# Mutating a minibinder against a Fibrobacter DUF5675 protein

The target is a DUF5675 family protein from Fibrobacter.

Target sequence: MKFKRIHINIERKIFLPDRTIGWMKISREYLDTDLKTWRSREYDPQGHFVCYTMEPTVRTGPKVPGKTAIPAGTYQCIITHSKRFQRPLPLILNVPGFAGVRIHGGNRPEDTQGCILAAFKHDEKSNIIYQNATSKVIEYMTEDYNEATLTIINKR

Starting binder: MELTASEAARRFLSAAMSGDWERAQRFLREVGRSPETRRLARQGQRRLAEAAERIDDEDGRSEAAVNAALEFLRRVGGSPLSLAELLRIAR

Predicted complex (target, then binder):
């Protein structure tokens, strides 16, 4: 049996009053059953660039519902069906102070409602993202059992 | 016709992950008829009821259902299992 682990790494890079823009990289590991150790097949251990992200603004004060980025850290992420979006989407599990956080499509801060937007393109002038990348993220996660580790880092 | 605890846990997780909240609840009621799974089924039902009362958002309720199903599966499996192991069992 071949075992994998999928790692999604988001580096938040642009911090604005109403949005946070980041880079998503994805890396993969395979279990070496002889050595009982996980090994990467990626040239860069952090993985390769996949898409841009947009979240609400990062806050140091009280949470504003739907308008606050989730805490930086490491989470488990799985694919479940979303009735709201009528499709399978990544679901980020056990975020402190948040529930139902997903990765999905969208272009603008109003589209987040606390979630993470994923898109292939970023317009540096307007800081809008576009070209929905959600299906590509799902494609990576389905290389394993619909599961990934998600790590979010603030790179000010 | 009676499901083993493992089969019951797998089907509960599958229903939760498919977003079929009604099927997950129905499945827990069926599982709760068996003495072997009754306590775990009651725990799952309680967690779903709490989520329904506390959480207005469908995606948040879905997370609660998935977490309840994962806990159910861990309890049935007897030893600590990683999320990936649990999902592989649930296929």
């Amino acid at each position: 049996m071949k075992f994998k682990r999928i790692h999604i790494n988001i580096e938040r890079k642009i911090f604005l009053p109403d949005r946070t823009i980041g880079w998503m990289k994805i890396s993969r590991e395979y279990l070496d059953t002889d050595l009982k150790t996980w090994r990467s097949r990626e040239y860069d251990p952090q993985g390769h660039f996949v898409c841009y992200t947009m979240e609400p603004t990062v806050r140091t004060g009280p949470k504003v519902p739907g308008k606050t980025a989730i805490p930086a850290g490491t989470y488990q992420c799985i694919i479940t069906h979303s009735k709201r979006f009528q499709r399978p989407l990544p679901l980020i599990l056990n975020v402190p102070g948040f529930a139902g956080v997903r990765i999905h499509g969208g272009n603008r801060p109003e589209d987040t409602q606390g979630c993470i937007l994923a898109a292939f393109k970023h317009d540096e002038k307007s800081n809008i993202i576009y070209q929905n990348a959600t299906s590509k993220v799902i494609e990576y996660m389905t290389e394993d059992y619909n599961e990934a580790t998600l790590t979010i880092i603030n790179k000010r | 016709m009676e499901l083993t605890a493992s089969e019951a846990a797998r089907r509960f997780l599958s229903a939760a992950m498919s977003g079929d909240w009604e099927r997950a609840q129905r499945f827990l009621r069926e599982v709760g008829r068996s003495p072997e799974t009754r306590r775990l089924a009651r725990q799952g039902q309680r967690r779903l009821a709490e989520a329904a009362e506390r959480i207005d958002d469908e995606d948040g309720r879905s997370e609660a259902a998935v977490n309840a199903a994962l806990e159910f599966l861990r309890r049935v499996g007897g030893s600590p299992l990683s999320l990936a192991e649990l999902l592989r069992i649930a296929r």

All structures and binding effects here are computed estimates, and none has been tested experimentally.

## The polar end of helix 4 and the flanking helices

The first reference is the starting binder. Aspartate 59 to leucine plus arginine 88 to proline vs. that reference: a large predicted advantage to the reference. In helix 4, binder Asp59 hydrogen-bonds to target Ser82 and forms salt bridges with target Arg84 and Arg102, which leucine cannot do. Proline may also distort helix 5, where Arg88 rests against target Tyr145. The mutant cannot be placed reliably on the target.

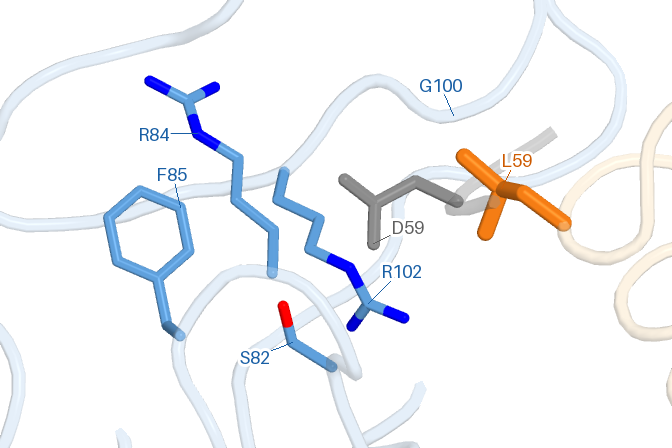
Aspartate 59 to leucine near target Ser82, Arg84 and Arg102, with the old side chain gray, the new one orange and target residues blue. Each close-up shows one of several predicted models, with close polar atoms joined by dashes; the text follows the consensus of the predictions, so the two can differ.

With methionine 17 to asparagine and leucine 87 to aspartate applied, binding is presumably much reduced. Binder Met17, in helix 1, lies against target Thr80 and shares a backbone hydrogen bond with target His81. Binder Leu87, in helix 5, meets target Glu147, which could repel an aspartate. Both mutations sacrifice nonpolar surface, and no dependable pose emerges.

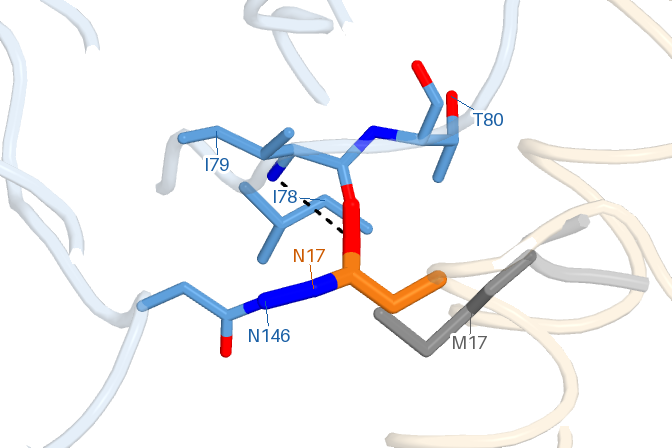
Methionine 17 to asparagine near target Ile78 and Thr80.

Introducing glutamate 58 to tryptophan, glycine 60 to serine and arginine 91 to leucine is expected to lower binding sharply. Binder Glu58 sits against target Lys83, Gly60 grazes target Ala99 and Gly100, and the terminal Arg91 leans on target Tyr145. Added bulk or lost charge could be responsible, but the mutant's placement is too uncertain to say.

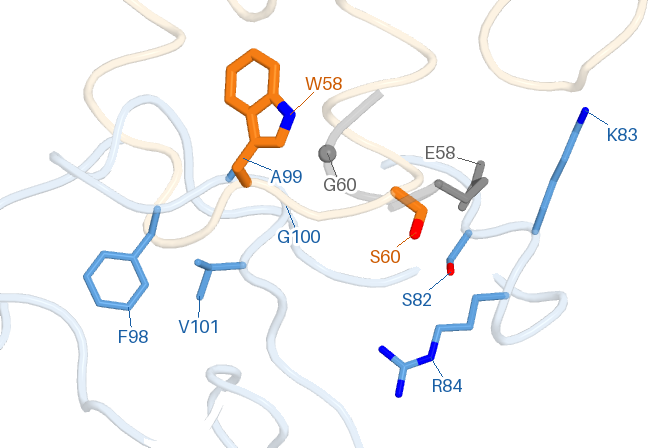
Glutamate 58 to tryptophan and glycine 60 to serine, overlaid on the reference pose near target Lys83, Ala99 and Gly100.

Glutamate 58 to isoleucine plus leucine 87 to isoleucine vs. the reference: the reference wins by a wide predicted margin. The negative charge beside target Lys83 disappears again, and both new side chains are beta-branched, which helices tend to accommodate less well. Without a reliable pose, these remain guesses.

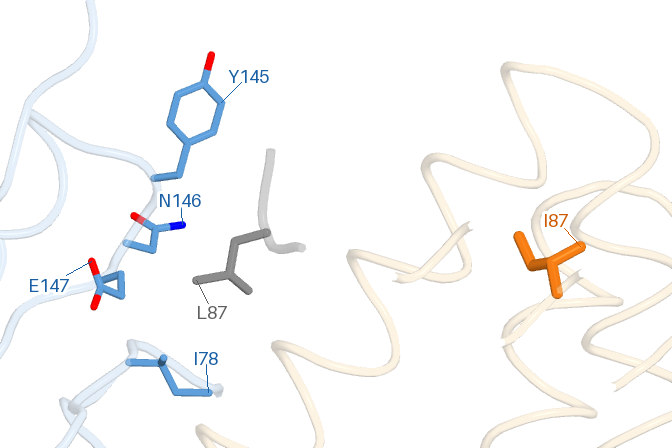
Leucine 87 to isoleucine, overlaid on the reference pose near target Tyr145 and Glu147.

With serine 18 to isoleucine, aspartate 57 to isoleucine and leucine 87 to arginine applied, predicted binding drops steeply. Binder Ser18 only brushes target His81, as the loop residue Asp57 does target Ala99 and Gly100. Arginine looks like a natural partner for target Glu147, yet no convincing complex forms. Position 87 may prefer leucine's shape, although it never changes alone.

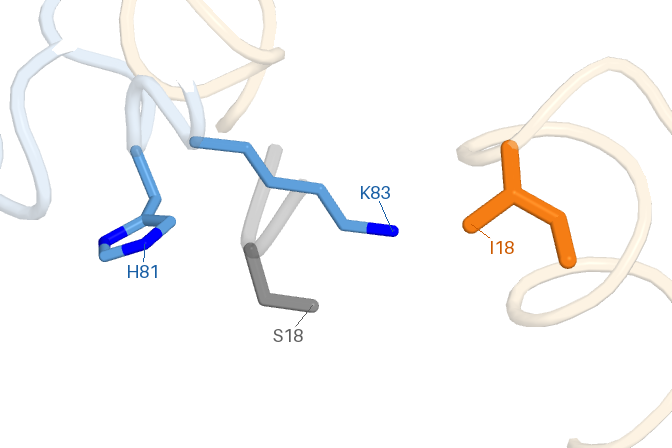
Serine 18 to isoleucine, overlaid on the reference pose near target His81 and Lys83.

## Around target Ile78 and Leu93

Introducing valine 66 to phenylalanine and arginine 91 to lysine is predicted to weaken binding greatly. In helix 4, binder Val66 just reaches target Ile78 and Thr80, whereas the ring settles against target Ile78 and Leu93. Meanwhile, binder Lys91 gives up target Tyr145 and only skims Asn146. Either the ring fits less well than its contacts suggest, or the loss at the terminus outweighs it.

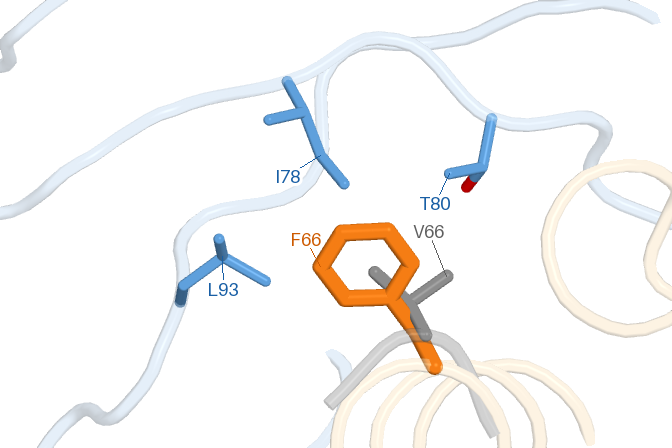
Valine 66 to phenylalanine near target Ile78, Thr80 and Leu93.

Tryptophan 21 to aspartate plus leucine 83 to arginine vs. the reference: a large modeled advantage to the reference, with the mutant's position unresolved. Binder Leu83, in helix 5, nestles against target Gln76, Ile78 and Glu147, where a long, charged side chain may fit poorly. Binder Trp21 has no persistent target contact, but replacing it could disturb the fold.

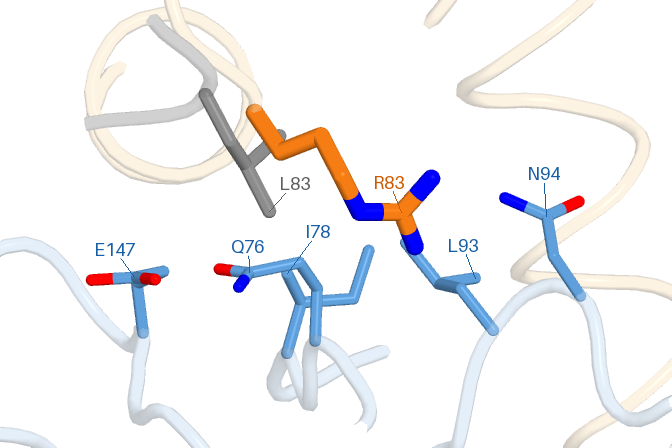
Leucine 83 to arginine, overlaid on the reference pose near target Gln76, Ile78 and Glu147.

## The target's Arg102, Tyr145 and His81 patches

With aspartate 59 to asparagine, arginine 88 to lysine and arginine 91 to leucine applied, binding is presumably far weaker. Binder Asn59 stays against target Gly100 and Arg102 and hydrogen-bonds to the latter, but the salt bridges and the bond to target Ser82 vanish. Neither Lys88 nor Leu91 of the binder holds on to target Tyr145. Arginine's flat guanidinium group may suit that aromatic ring better.

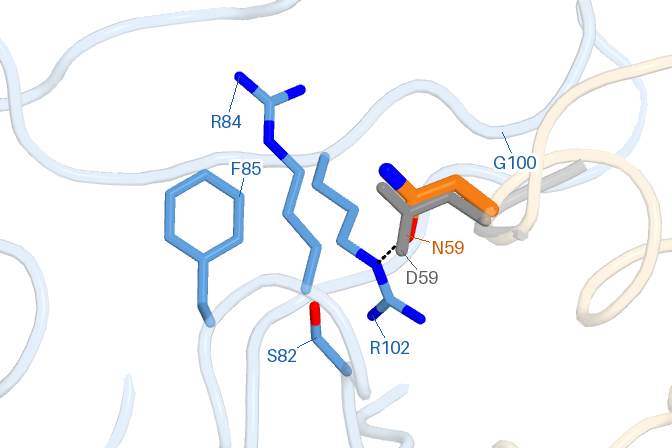
Aspartate 59 to asparagine near target Ser82, Arg84 and Arg102.

Introducing aspartate 59 to serine and leucine 70 to isoleucine will, by prediction, lower binding substantially. Binder Leu70, in helix 4, has only a glancing contact with target Leu93, and the mutant yields no trustworthy pose. Leucine, asparagine and serine all remove the charge at binder position 59, which suggests that it matters, though each comes with other mutations.

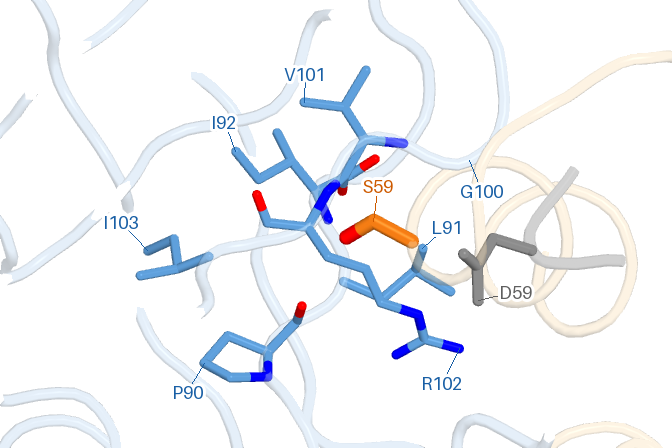
Aspartate 59 to serine, overlaid on the reference pose near target Gly100 and Arg102.

Methionine 17 to asparagine, glycine 19 to glutamine and arginine 88 to lysine vs. the reference: the prediction strongly favors the reference. The binder again loses the side chains that meet target Thr80 and Tyr145. Its Gly19, at the fringe of target His81, sits in a loop that may need glycine's flexibility. The binding mode is uncertain.

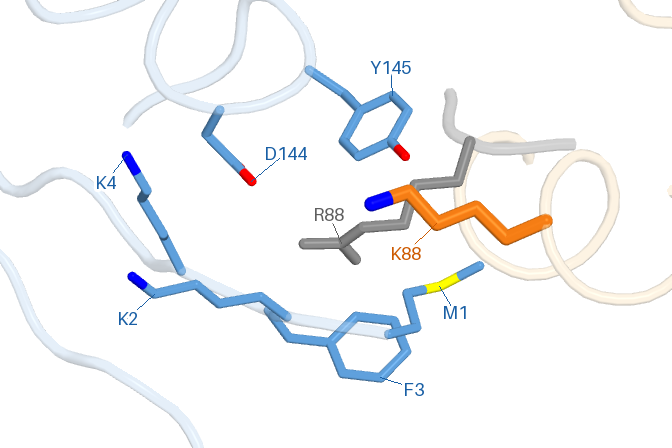
Arginine 88 to lysine, overlaid on the reference pose near target Asp144 and Tyr145.

## Helix 4 and its neighbors

With leucine 70 to phenylalanine and leucine 83 to valine applied, binding is presumably enhanced. Binder Phe70 lightly touches target Ile78 as well as Leu93, while the smaller Val83 keeps target Gln76 but withdraws from Ile78 and Glu147. Growing one side chain while shrinking another may improve the fit around this nonpolar patch, though the contacts alone show no obvious gain. This mutant becomes the reference.

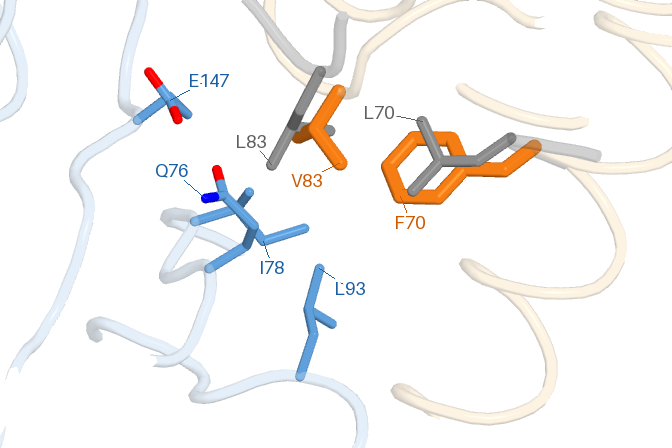
Leucine 83 to valine and leucine 70 to phenylalanine near target Gln76, Ile78 and Leu93.

Introducing glutamate 63 to leucine and valine 83 back to leucine is expected to cut binding severely. Binder Glu63 lies along target Leu91 and Leu93 while hydrogen-bonding to the target backbone at Asn94 and Gly100. Leucine suits the nonpolar neighbors but cannot make those bonds. The restored Leu83 might also crowd binder Phe70, and no reliable pose is available to separate these explanations.

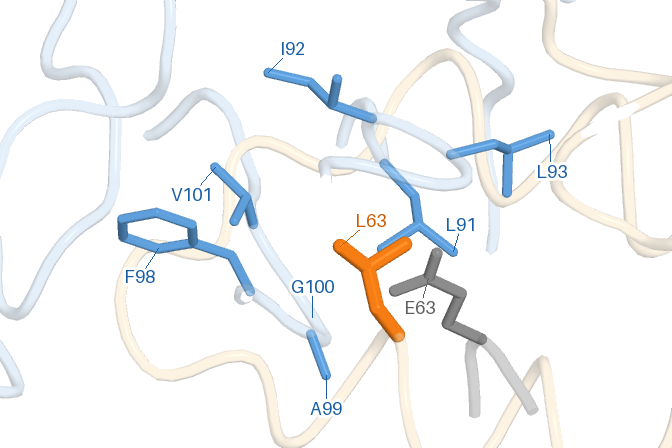
Glutamate 63 to leucine, overlaid on the reference pose near target Leu91, Leu93 and Gly100.

Serine 6 to glutamine, glutamate 71 to aspartate and glycine 77 to phenylalanine vs. the reference: predicted advantage to the mutant. These positions, in helices 1 and 4, make no lasting target contact before or after. Elsewhere, binder Phe70 now sits firmly against target Ile78, and binder Arg88 gains a salt bridge to target Asp144. The effect is probably indirect, perhaps through helix packing. All three mutations carry forward into the new reference.

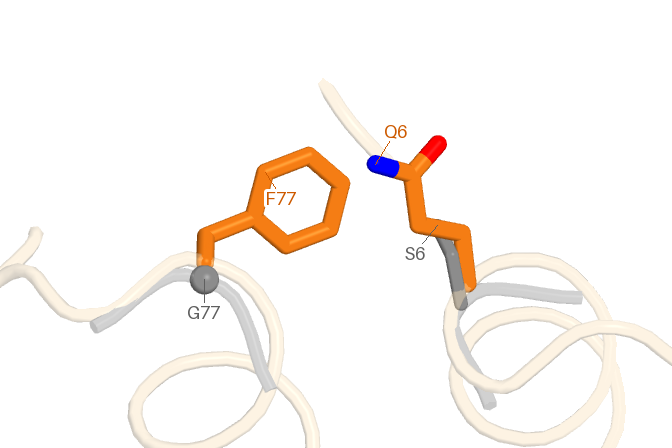
Serine 6 to glutamine and glycine 77 to phenylalanine, with no target residue close enough to draw.

## Helix 5 beside target Glu147

With isoleucine 55 to threonine and alanine 84 to lysine applied, predicted binding is reduced. Binder loop position 55 stays clear of the target. Where binder Ala84 merely grazes target Glu147, lysine forms salt bridges with target Asp144 and Glu147 and hydrogen-bonds to the backbone of target Lys4. Binder Asp59 also regains target Arg84. However, binder Phe70 loses its close fit with target Ile78, as does Val83 with target Gln76, and exposed salt bridges may not repay that loss.

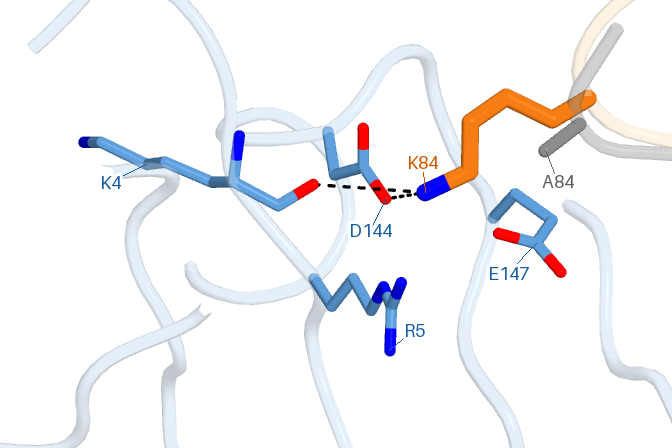
Alanine 84 to lysine near target Lys4, Asp144 and Glu147.

Introducing serine 18 to leucine, valine 66 to isoleucine and alanine 84 to asparagine is predicted to lower binding greatly. Binder Leu18 remains marginal at target His81, Ile66 meets target Thr80, and the Gly19 backbone gains a hydrogen bond to target Lys83. Binder Asn84 contacts target Glu147, but Leu87 loses that contact and Arg88 loses its salt bridge to target Asp144. A larger residue at 84 may shift helix 5, which would fit the lysine result too.

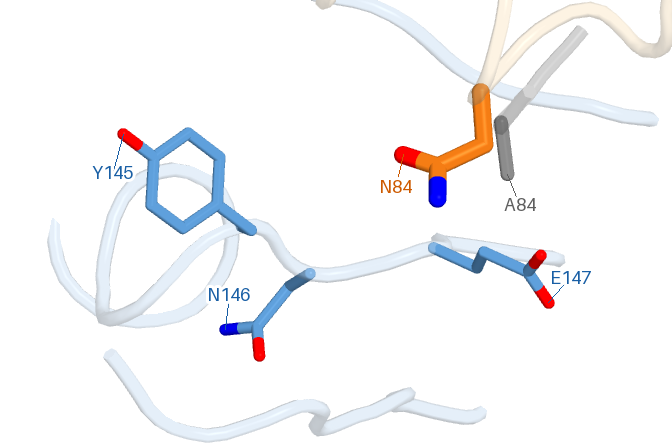
Alanine 84 to asparagine near target Tyr145, Asn146 and Glu147.

## What the target wants

The best design carries Gln6, Phe70, Asp71, Phe77 and Val83. Its modeled interface is confident, and its predicted binding is far better than the starting binder's.

Final binder: MELTAQEAARRFLSAAMSGDWERAQRFLREVGRSPETRRLARQGQRRLAEAAERIDDEDGRSEAAVNAAFDFLRRVFGSPLSVAELLRIAR

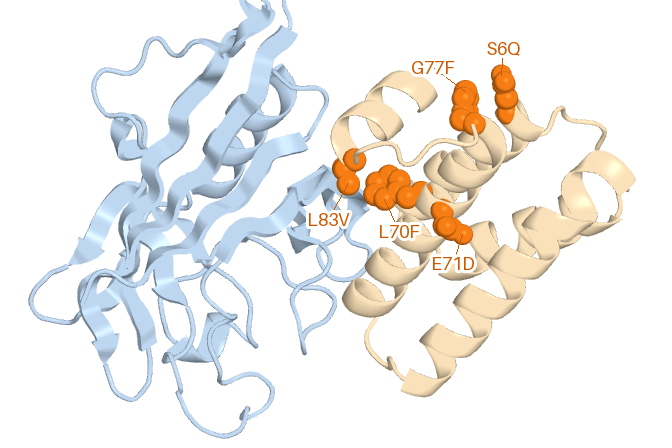
The final complex, with the target pale blue, the binder pale orange and side chains that differ from the start as orange spheres.

No mutation is tested alone, so these preferences are inferences. On binder helix 4, the predictions favor acidic residues: Glu58 beside target Lys83, Asp59 engaging target Ser82 and Arg102, and Glu63 bonding to the target backbone. Binder Asn67, never varied, hydrogen-bonds to target Asn94.

They favor nonpolar side chains of the right size nearby: binder Met17 at target Thr80, Phe70 at target Ile78, Val83 at target Gln76 and Leu93, and Leu87 at target Glu147. Arginines at binder positions 88 and 91 suit target Tyr145, with Arg88 also pairing with target Asp144.

The predictions argue against neutralizing those acids, replacing those arginines, putting charge at binder positions 83 or 87, or enlarging binder Val66 or Ala84. New contacts can come at the expense of existing ones, while mutations away from the interface may improve the fit.